# Editing a nanobody against TonB

The target is the energy transducer TonB from Chromobacterium.

Target sequence: MTSDPKPQPAPTPAPAVEAPKGPVSVKGNCTQTETPEYPAKALEDEIQGDVFVVFAVGGDGKVTGITDVRFDGSIPPRYRSSFKSAISNALQSYACRANMQLTQPFHFKLDSGA

Starting nanobody (both chains are numbered sequentially): QVQLVESGGGLVQAGGSLRLSCAASGRTKLIDNTGWFRQAPGKEREFVAAITLSDGSTYYADSVKGRFTISRDNAKNTVYLQMNSLKPEDTAVYYCAADVFVDDPDDEEEYNYWGQGTQVTVSS

All structures and binding outcomes here come from computation, not from experiment.

## L30W

Q: Is L30W likely to harm binding?

A: Yes, a large loss is predicted. In the starting design, Leu30 of the binder's CDR1 rests against the target's Val63, Thr64, Ser88 and Gln92, between a strand and a helix. With tryptophan, the mutant finds no reliable placement. The ring may be too bulky for a spot that leucine fits.

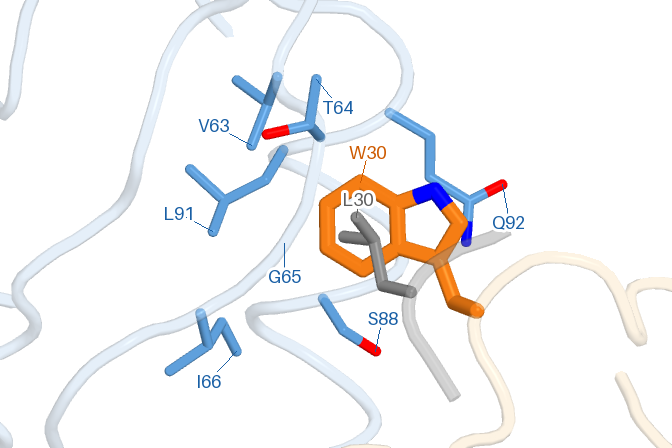
L30W beside target Val63, Thr64, Ser88 and Gln92, with the old side chain gray, the new one orange and target residues blue. Dashes in these pictures mark polar contacts in a single prediction; some don't hold up in repeat predictions, and the text doesn't count them.

## V100E

Q: True or false: V100E changes predicted binding very little.

A: False; it deteriorates sharply. Val100, in CDR3, packs against the target's Ile66, Lys84 and Ser88. Glutamate hydrogen-bonds to target Ser85 and Ser88 but gives up Ile66 and Lys84, while the binder's Tyr113 now leans on Ser85. The polar bonds apparently cannot replace a snug hydrophobic fit.

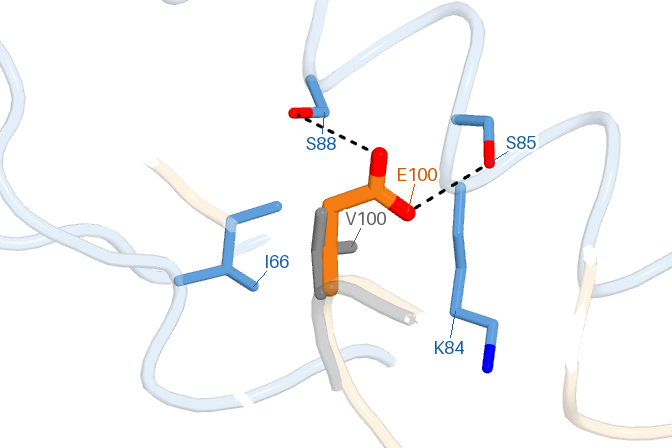
V100E with target Ile66, Lys84, Ser85 and Ser88.

## F101L

Q: Which is predicted to bind more tightly, the F101L mutant or the best design so far?

A: The best design so far, by a wide margin. Phe101 in CDR3 lies along the target strand from Ile66 to Val69, and its backbone hydrogen-bonds to Lys84. Leucine keeps that bond but reaches only Asp68 and Val69. The binder's Arg27 gains contacts with target Asn89, Gln92 and Ser93, and its Tyr113 loses a hydrogen bond to Ser85. A broad ring seems to cover this strand better.

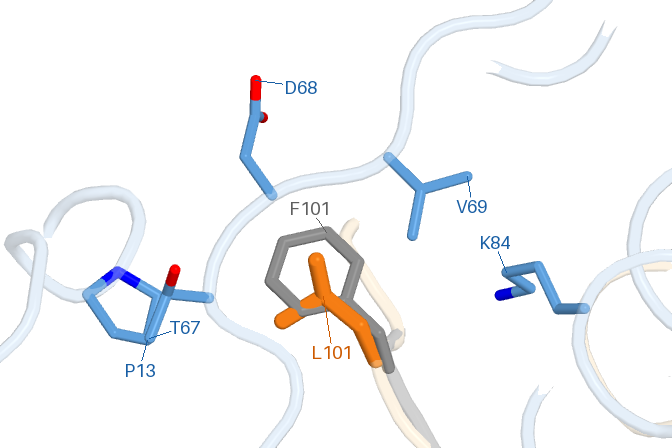
F101L with target Thr67, Asp68, Val69 and Lys84, the old binder laid onto the new pose.

## Y113F

Q: How does Y113F change modelled binding?

A: It erodes it severely. Tyr113, at the end of CDR3, hydrogen-bonds to Ser85 on the target helix. Phenylalanine lacks the hydroxyl and simply rests against that serine. A wholly nonpolar ring may suit this polar surface poorly, although that does not establish that the bond itself is needed.

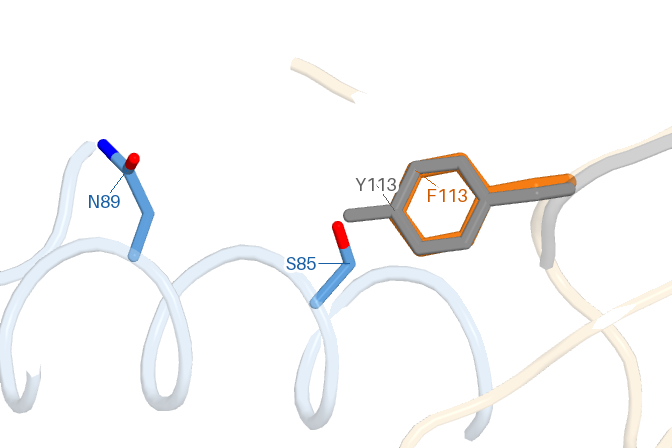
Y113F with target Ser85 and Asn89.

## E110Q

Q: Is the E110Q mutant expected to bind worse?

A: No, better. Residue 110 in CDR3 hydrogen-bonds through its backbone to target Lys84 both before and after, so the contacts do not explain the gain. Glutamine keeps the size and polarity of glutamate, and dropping a charge may ease repulsion within this very acidic loop. E110Q is carried forward.

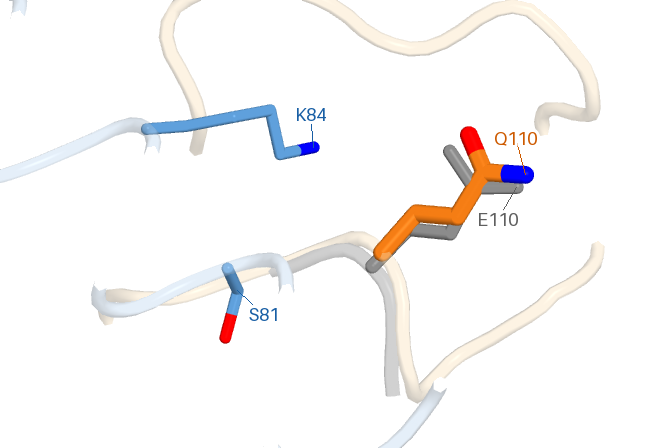
E110Q with target Ser81 and Lys84.

## K29S

Q: After K29S, does predicted binding go down?

A: Yes, it goes down. Lys29 in CDR1 hydrogen-bonds to the backbone of target Val63, whereas serine bonds to target Gln92. Serine is probably too short to reach the original partner, and the new bond seems not to compensate.

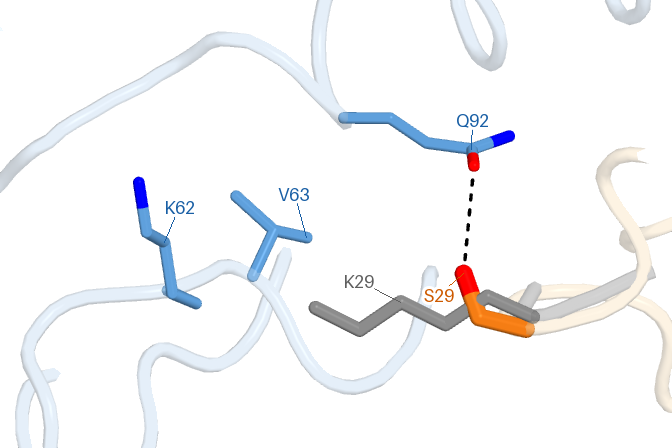
K29S with target Lys62, Val63 and Gln92.

## V100D

Q: Is V100D likely to be harmful to binding?

A: Yes, likely very harmful. Valine's packing on target Ile66, Lys84 and Ser88 gives way to a complex that cannot be modelled with confidence. Aspartate is close to valine in size, so together with the glutamate result this suggests that the site resists burying a negative charge, even near a lysine.

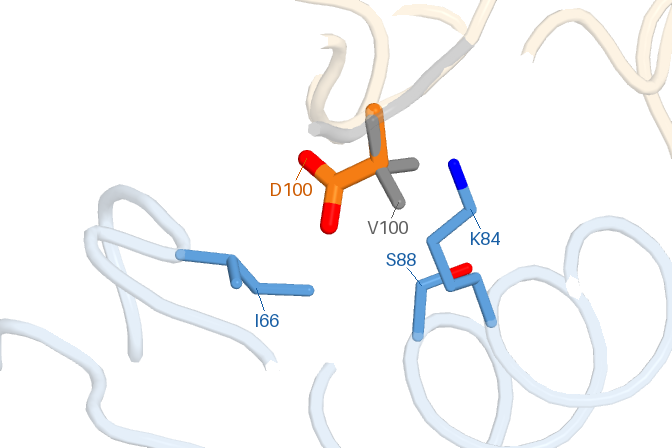
V100D laid onto the earlier design's pose, with target Ile66, Lys84 and Ser88.

## Y111R

Q: True or false: Y111R makes little difference to computed binding.

A: False; it falls steeply. Tyr111 in CDR3 only grazes target Ser81, yet the arginine mutant has no dependable binding position. So light a contact cannot account for the loss. The tyrosine may instead support the shape of the loop.

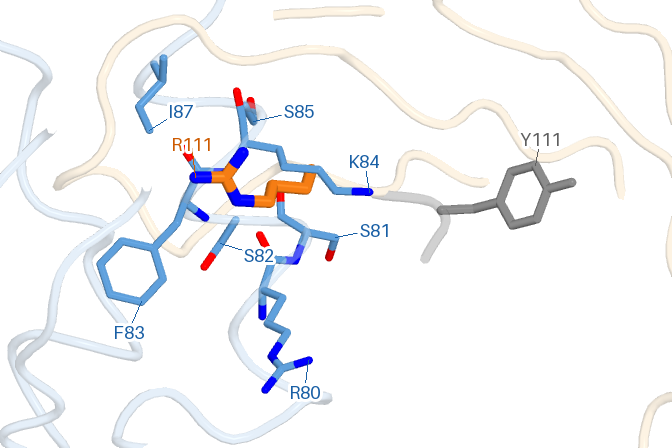
Y111R laid onto the earlier design's pose, with target Arg80, Ser81, Lys84 and Ser85.

## N112K

Q: Between the N112K mutant and the best design so far, which is the tighter binder in the models?

A: The best design so far, by a long way. Asn112 in CDR3 sits against target Ser81 and hydrogen-bonds to both Ser81 and Ser85, on successive turns of the helix. With lysine, the placement becomes uncertain. A short amide can both donate and accept hydrogen bonds at close range, which a long, charged side chain probably cannot imitate.

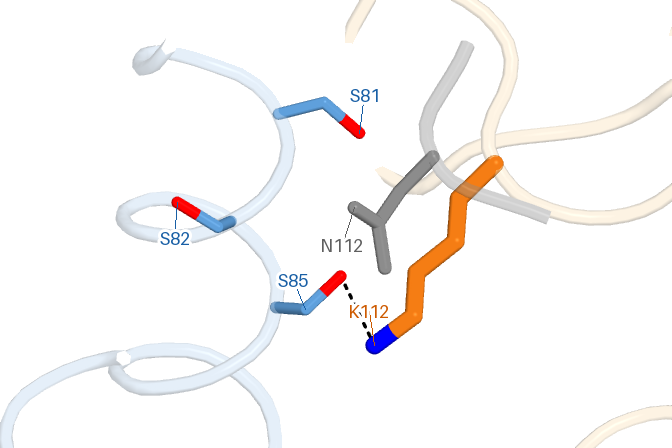
N112K with target Ser81, Ser82 and Ser85.

## E109Y

Q: What does E109Y do to predicted binding?

A: It weakens it. In the best design so far, Glu109 of CDR3 brushes the target's Pro77, Arg78 and Ser81. Tyrosine brushes Pro77 and Ser81 but no longer Arg78. These contacts are faint, so the loss may reflect a missing attraction between the acid and the arginine.

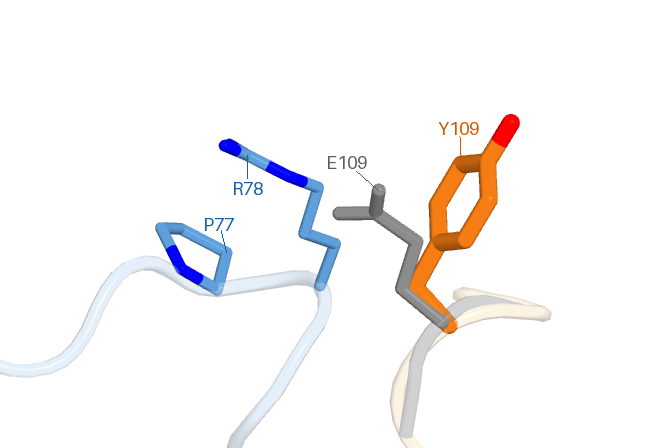
E109Y with target Pro77 and Arg78.

## L30W with Gln110 in place

Q: Now that the binder carries E110Q, is L30W expected to make it bind worse?

A: Yes, much worse. Tryptophan keeps leucine's contacts with target Val63, Ser88 and Gln92, drops Thr64, and adds Gly65 and Leu91. Meanwhile the binder's Lys29 loses its bond to the Val63 backbone, and its Val100 comes away from Ile66. The ring appears to make room for itself at the expense of other binder residues.

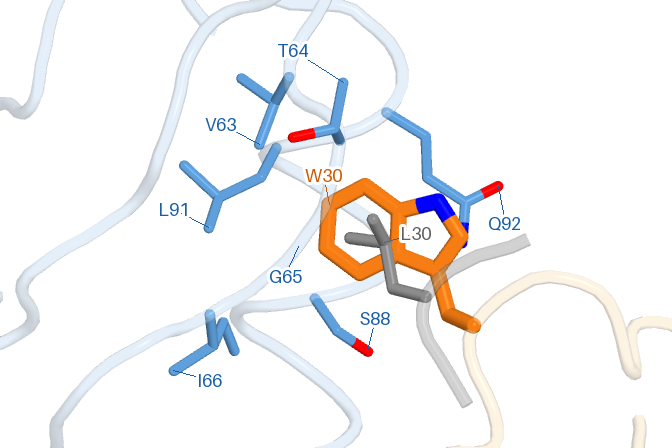
L30W with target Val63, Gly65, Ile66, Ser88, Leu91 and Gln92.

## D99G

Q: Does modelled binding drop after D99G?

A: Yes, it drops a great deal. Asp99 in CDR3 forms a salt bridge with target Lys84, the residue that the backbones of binder positions 101 and 110 also hold. Glycine has no side chain to offer, and no convincing complex emerges. Both the lost charge pair and a floppier loop could contribute.

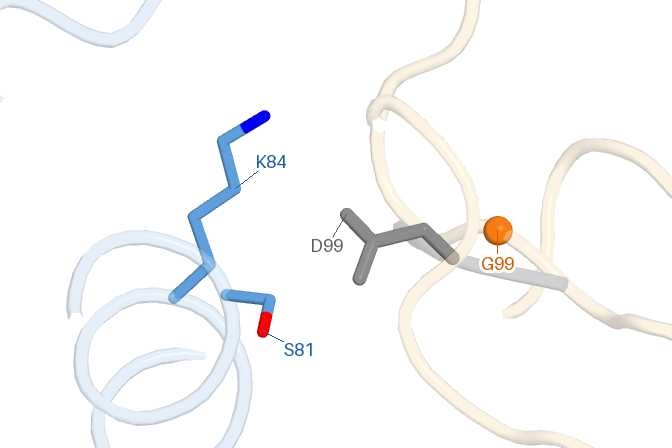
D99G with target Ser81 and Lys84.

## Y111H

Q: Is Y111H likely to hurt binding?

A: Yes, the predicted damage is large. Tyrosine's glancing contact with target Ser81 again explains little, and the histidine mutant cannot be placed reliably. Since neither arginine nor a smaller, more polar ring substitutes, the loop may depend on tyrosine's particular shape.

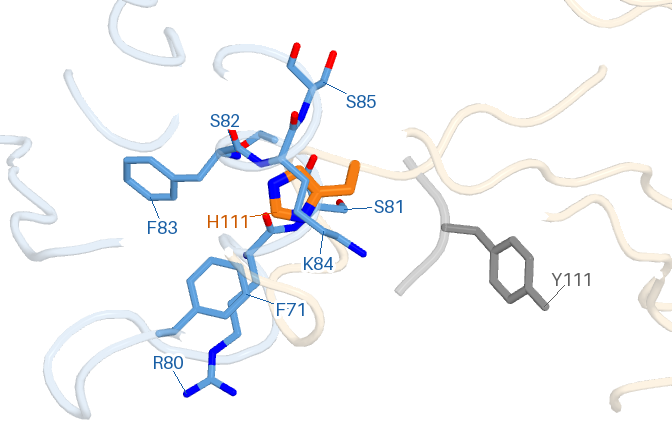
Y111H laid onto the earlier design's pose, with target Arg80, Ser81, Lys84 and Ser85.

## F101L with Gln110 in place

Q: True or false: on the E110Q background, F101L leaves predicted binding about the same.

A: False; it deteriorates greatly. Of the target strand that phenylalanine covers, leucine touches only Asp68, though its backbone bond to Lys84 survives. The binder's Arg27 picks up target Glu34, Gln92 and Ser93. However, the Asp99 salt bridge to target Lys84 goes, as do the hydrogen bonds from Asn112 to target Ser81 and from Tyr113 to target Ser85. The aromatic ring probably helps seat the whole of CDR3.

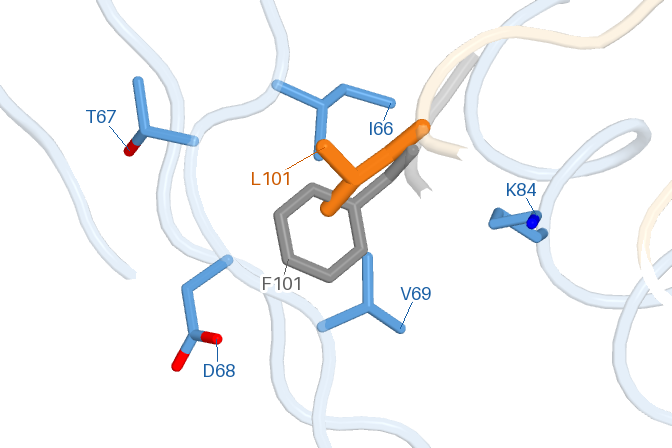
F101L with target Ile66, Thr67, Asp68, Val69 and Lys84.

## Q110L

Q: Which should bind more tightly according to the models, the Q110L mutant or the best design so far?

A: The best design so far, and by a large margin. Gln110 bonds to target Lys84 through its backbone, which leucine could in principle also do, yet the mutant finds no trustworthy placement. Removing the charge is evidently not enough. This position seems to prefer a side chain that is neutral but still polar.

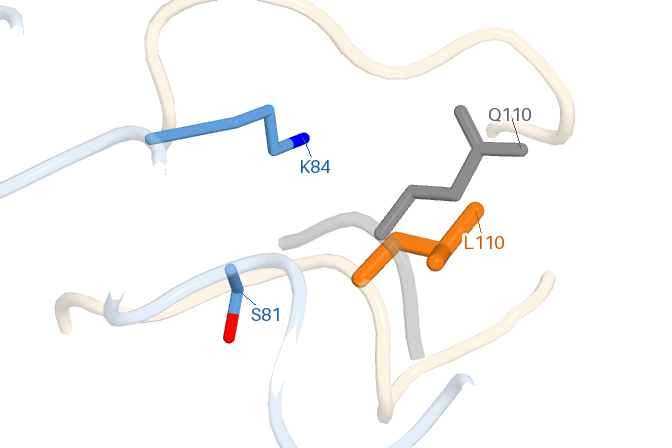
Q110L with target Ser81 and Lys84.

## Y113D

Q: How does Y113D affect computed binding?

A: It boosts it. Tyrosine's hydrogen bond to target Ser85 disappears, and aspartate makes no lasting contact with the target, so its own contacts do not explain the gain. Set beside Y113F, this suggests that the bond is dispensable and that polarity matters more. In this design the binder's framework residue Gln1 hydrogen-bonds to target Ser85 and Asn89, though its share in the gain is unclear. Y113D is carried forward alongside E110Q.

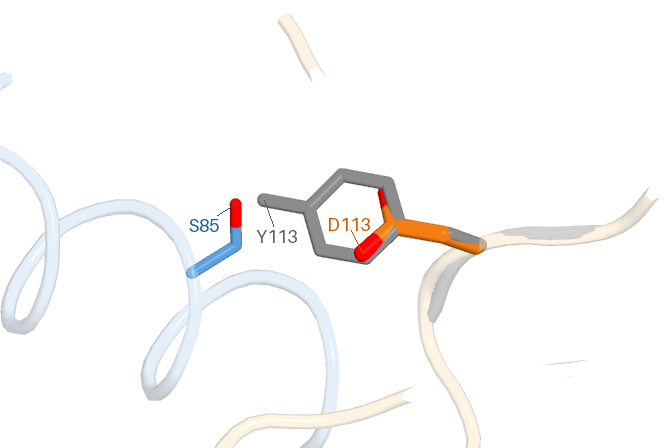
Y113D with target Ser85.

## N112Q

Q: Is the N112Q mutant predicted to bind worse?

A: Yes, far worse. Asparagine packs against and hydrogen-bonds to target Ser81 and Ser85. Glutamine keeps the packing and the Ser81 bond, but trades the Ser85 bond for contact with Ser82, including a bond to its backbone. The binder's Gln1 also loses its bonds to target Ser85 and Asn89. As with lysine, extra length seems to spoil the fit, even when the amide is retained.

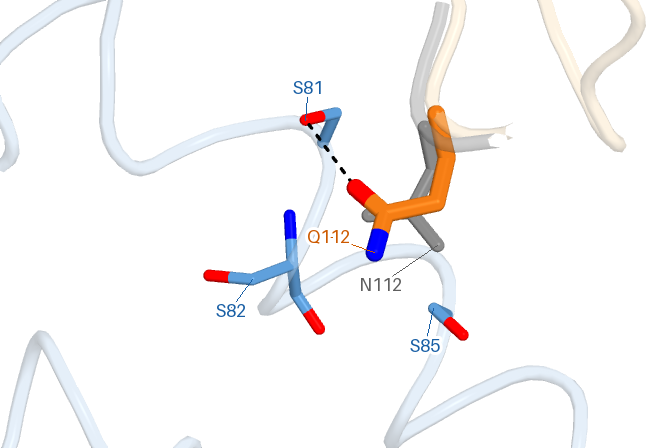
N112Q with target Ser81, Ser82 and Ser85.

## L30W with Gln110 and Asp113 in place

Q: With E110Q+Y113D in the binder, does L30W lower predicted binding?

A: Yes, it lowers it sharply. Tryptophan retains all of leucine's target partners and adds Gly65 and Leu91, while the binder's Glu109 settles against target Pro77. But Lys29 again loses its bond to the target's Val63 backbone, and Gln1 its bonds to Ser85 and Asn89. Touching more of the target seems to be no help when the added bulk disturbs hydrogen bonds elsewhere.

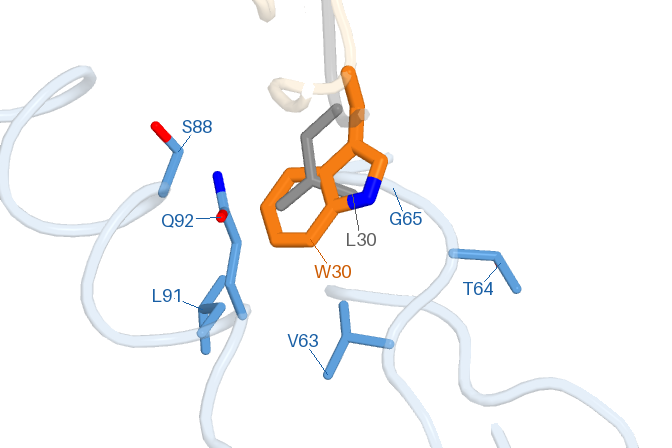
L30W with target Val63, Thr64, Gly65, Ser88, Leu91 and Gln92.

## What TonB wants from a binder

The best design overall is E110Q+Y113D. It is predicted to bind better than the starting nanobody, and its interface is modelled with confidence.

Final sequence: QVQLVESGGGLVQAGGSLRLSCAASGRTKLIDNTGWFRQAPGKEREFVAAITLSDGSTYYADSVKGRFTISRDNAKNTVYLQMNSLKPEDTAVYYCAADVFVDDPDDEEQYNDWGQGTQVTVSS

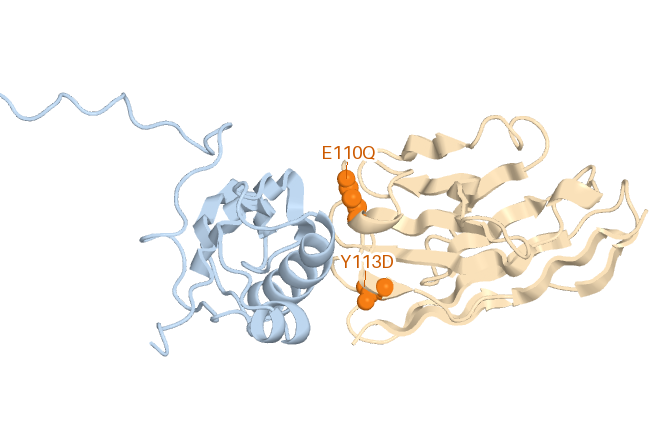
The whole final complex, with the target pale blue, the binder pale orange and the side chains changed by E110Q+Y113D as orange spheres.

The predictions favor a binder that grips both the target helix around Lys84 and the neighboring strand. On the strand side, they favor a mid-sized hydrophobic Leu30, a compact nonpolar Val100 against target Ile66, and an aromatic Phe101 spanning Ile66 to Val69. The long Lys29 adds a bond to the target's Val63 backbone.

Along the helix, the favored chemistry is polar. Target Lys84 takes a salt bridge from Asp99 and backbone bonds from binder residues 101 and 110. The short amide of Asn112 bridges target Ser81 and Ser85, Gln1 reaches target Ser85 and Asn89, and the acidic Glu109 lies near target Arg78. The predictions also prefer neutral, polar glutamine at 110, aspartate at 113 and tyrosine at 111, although none of these preferences is explained by direct side-chain contacts.

They argue against extra bulk at 30, acids at 100, longer side chains at 112 and nonpolar ones at 110 or 113. They likewise disfavor shortening Lys29 or Phe101, removing the acid at 99 or 109, and replacing Tyr111 merely because it has little contact with the target.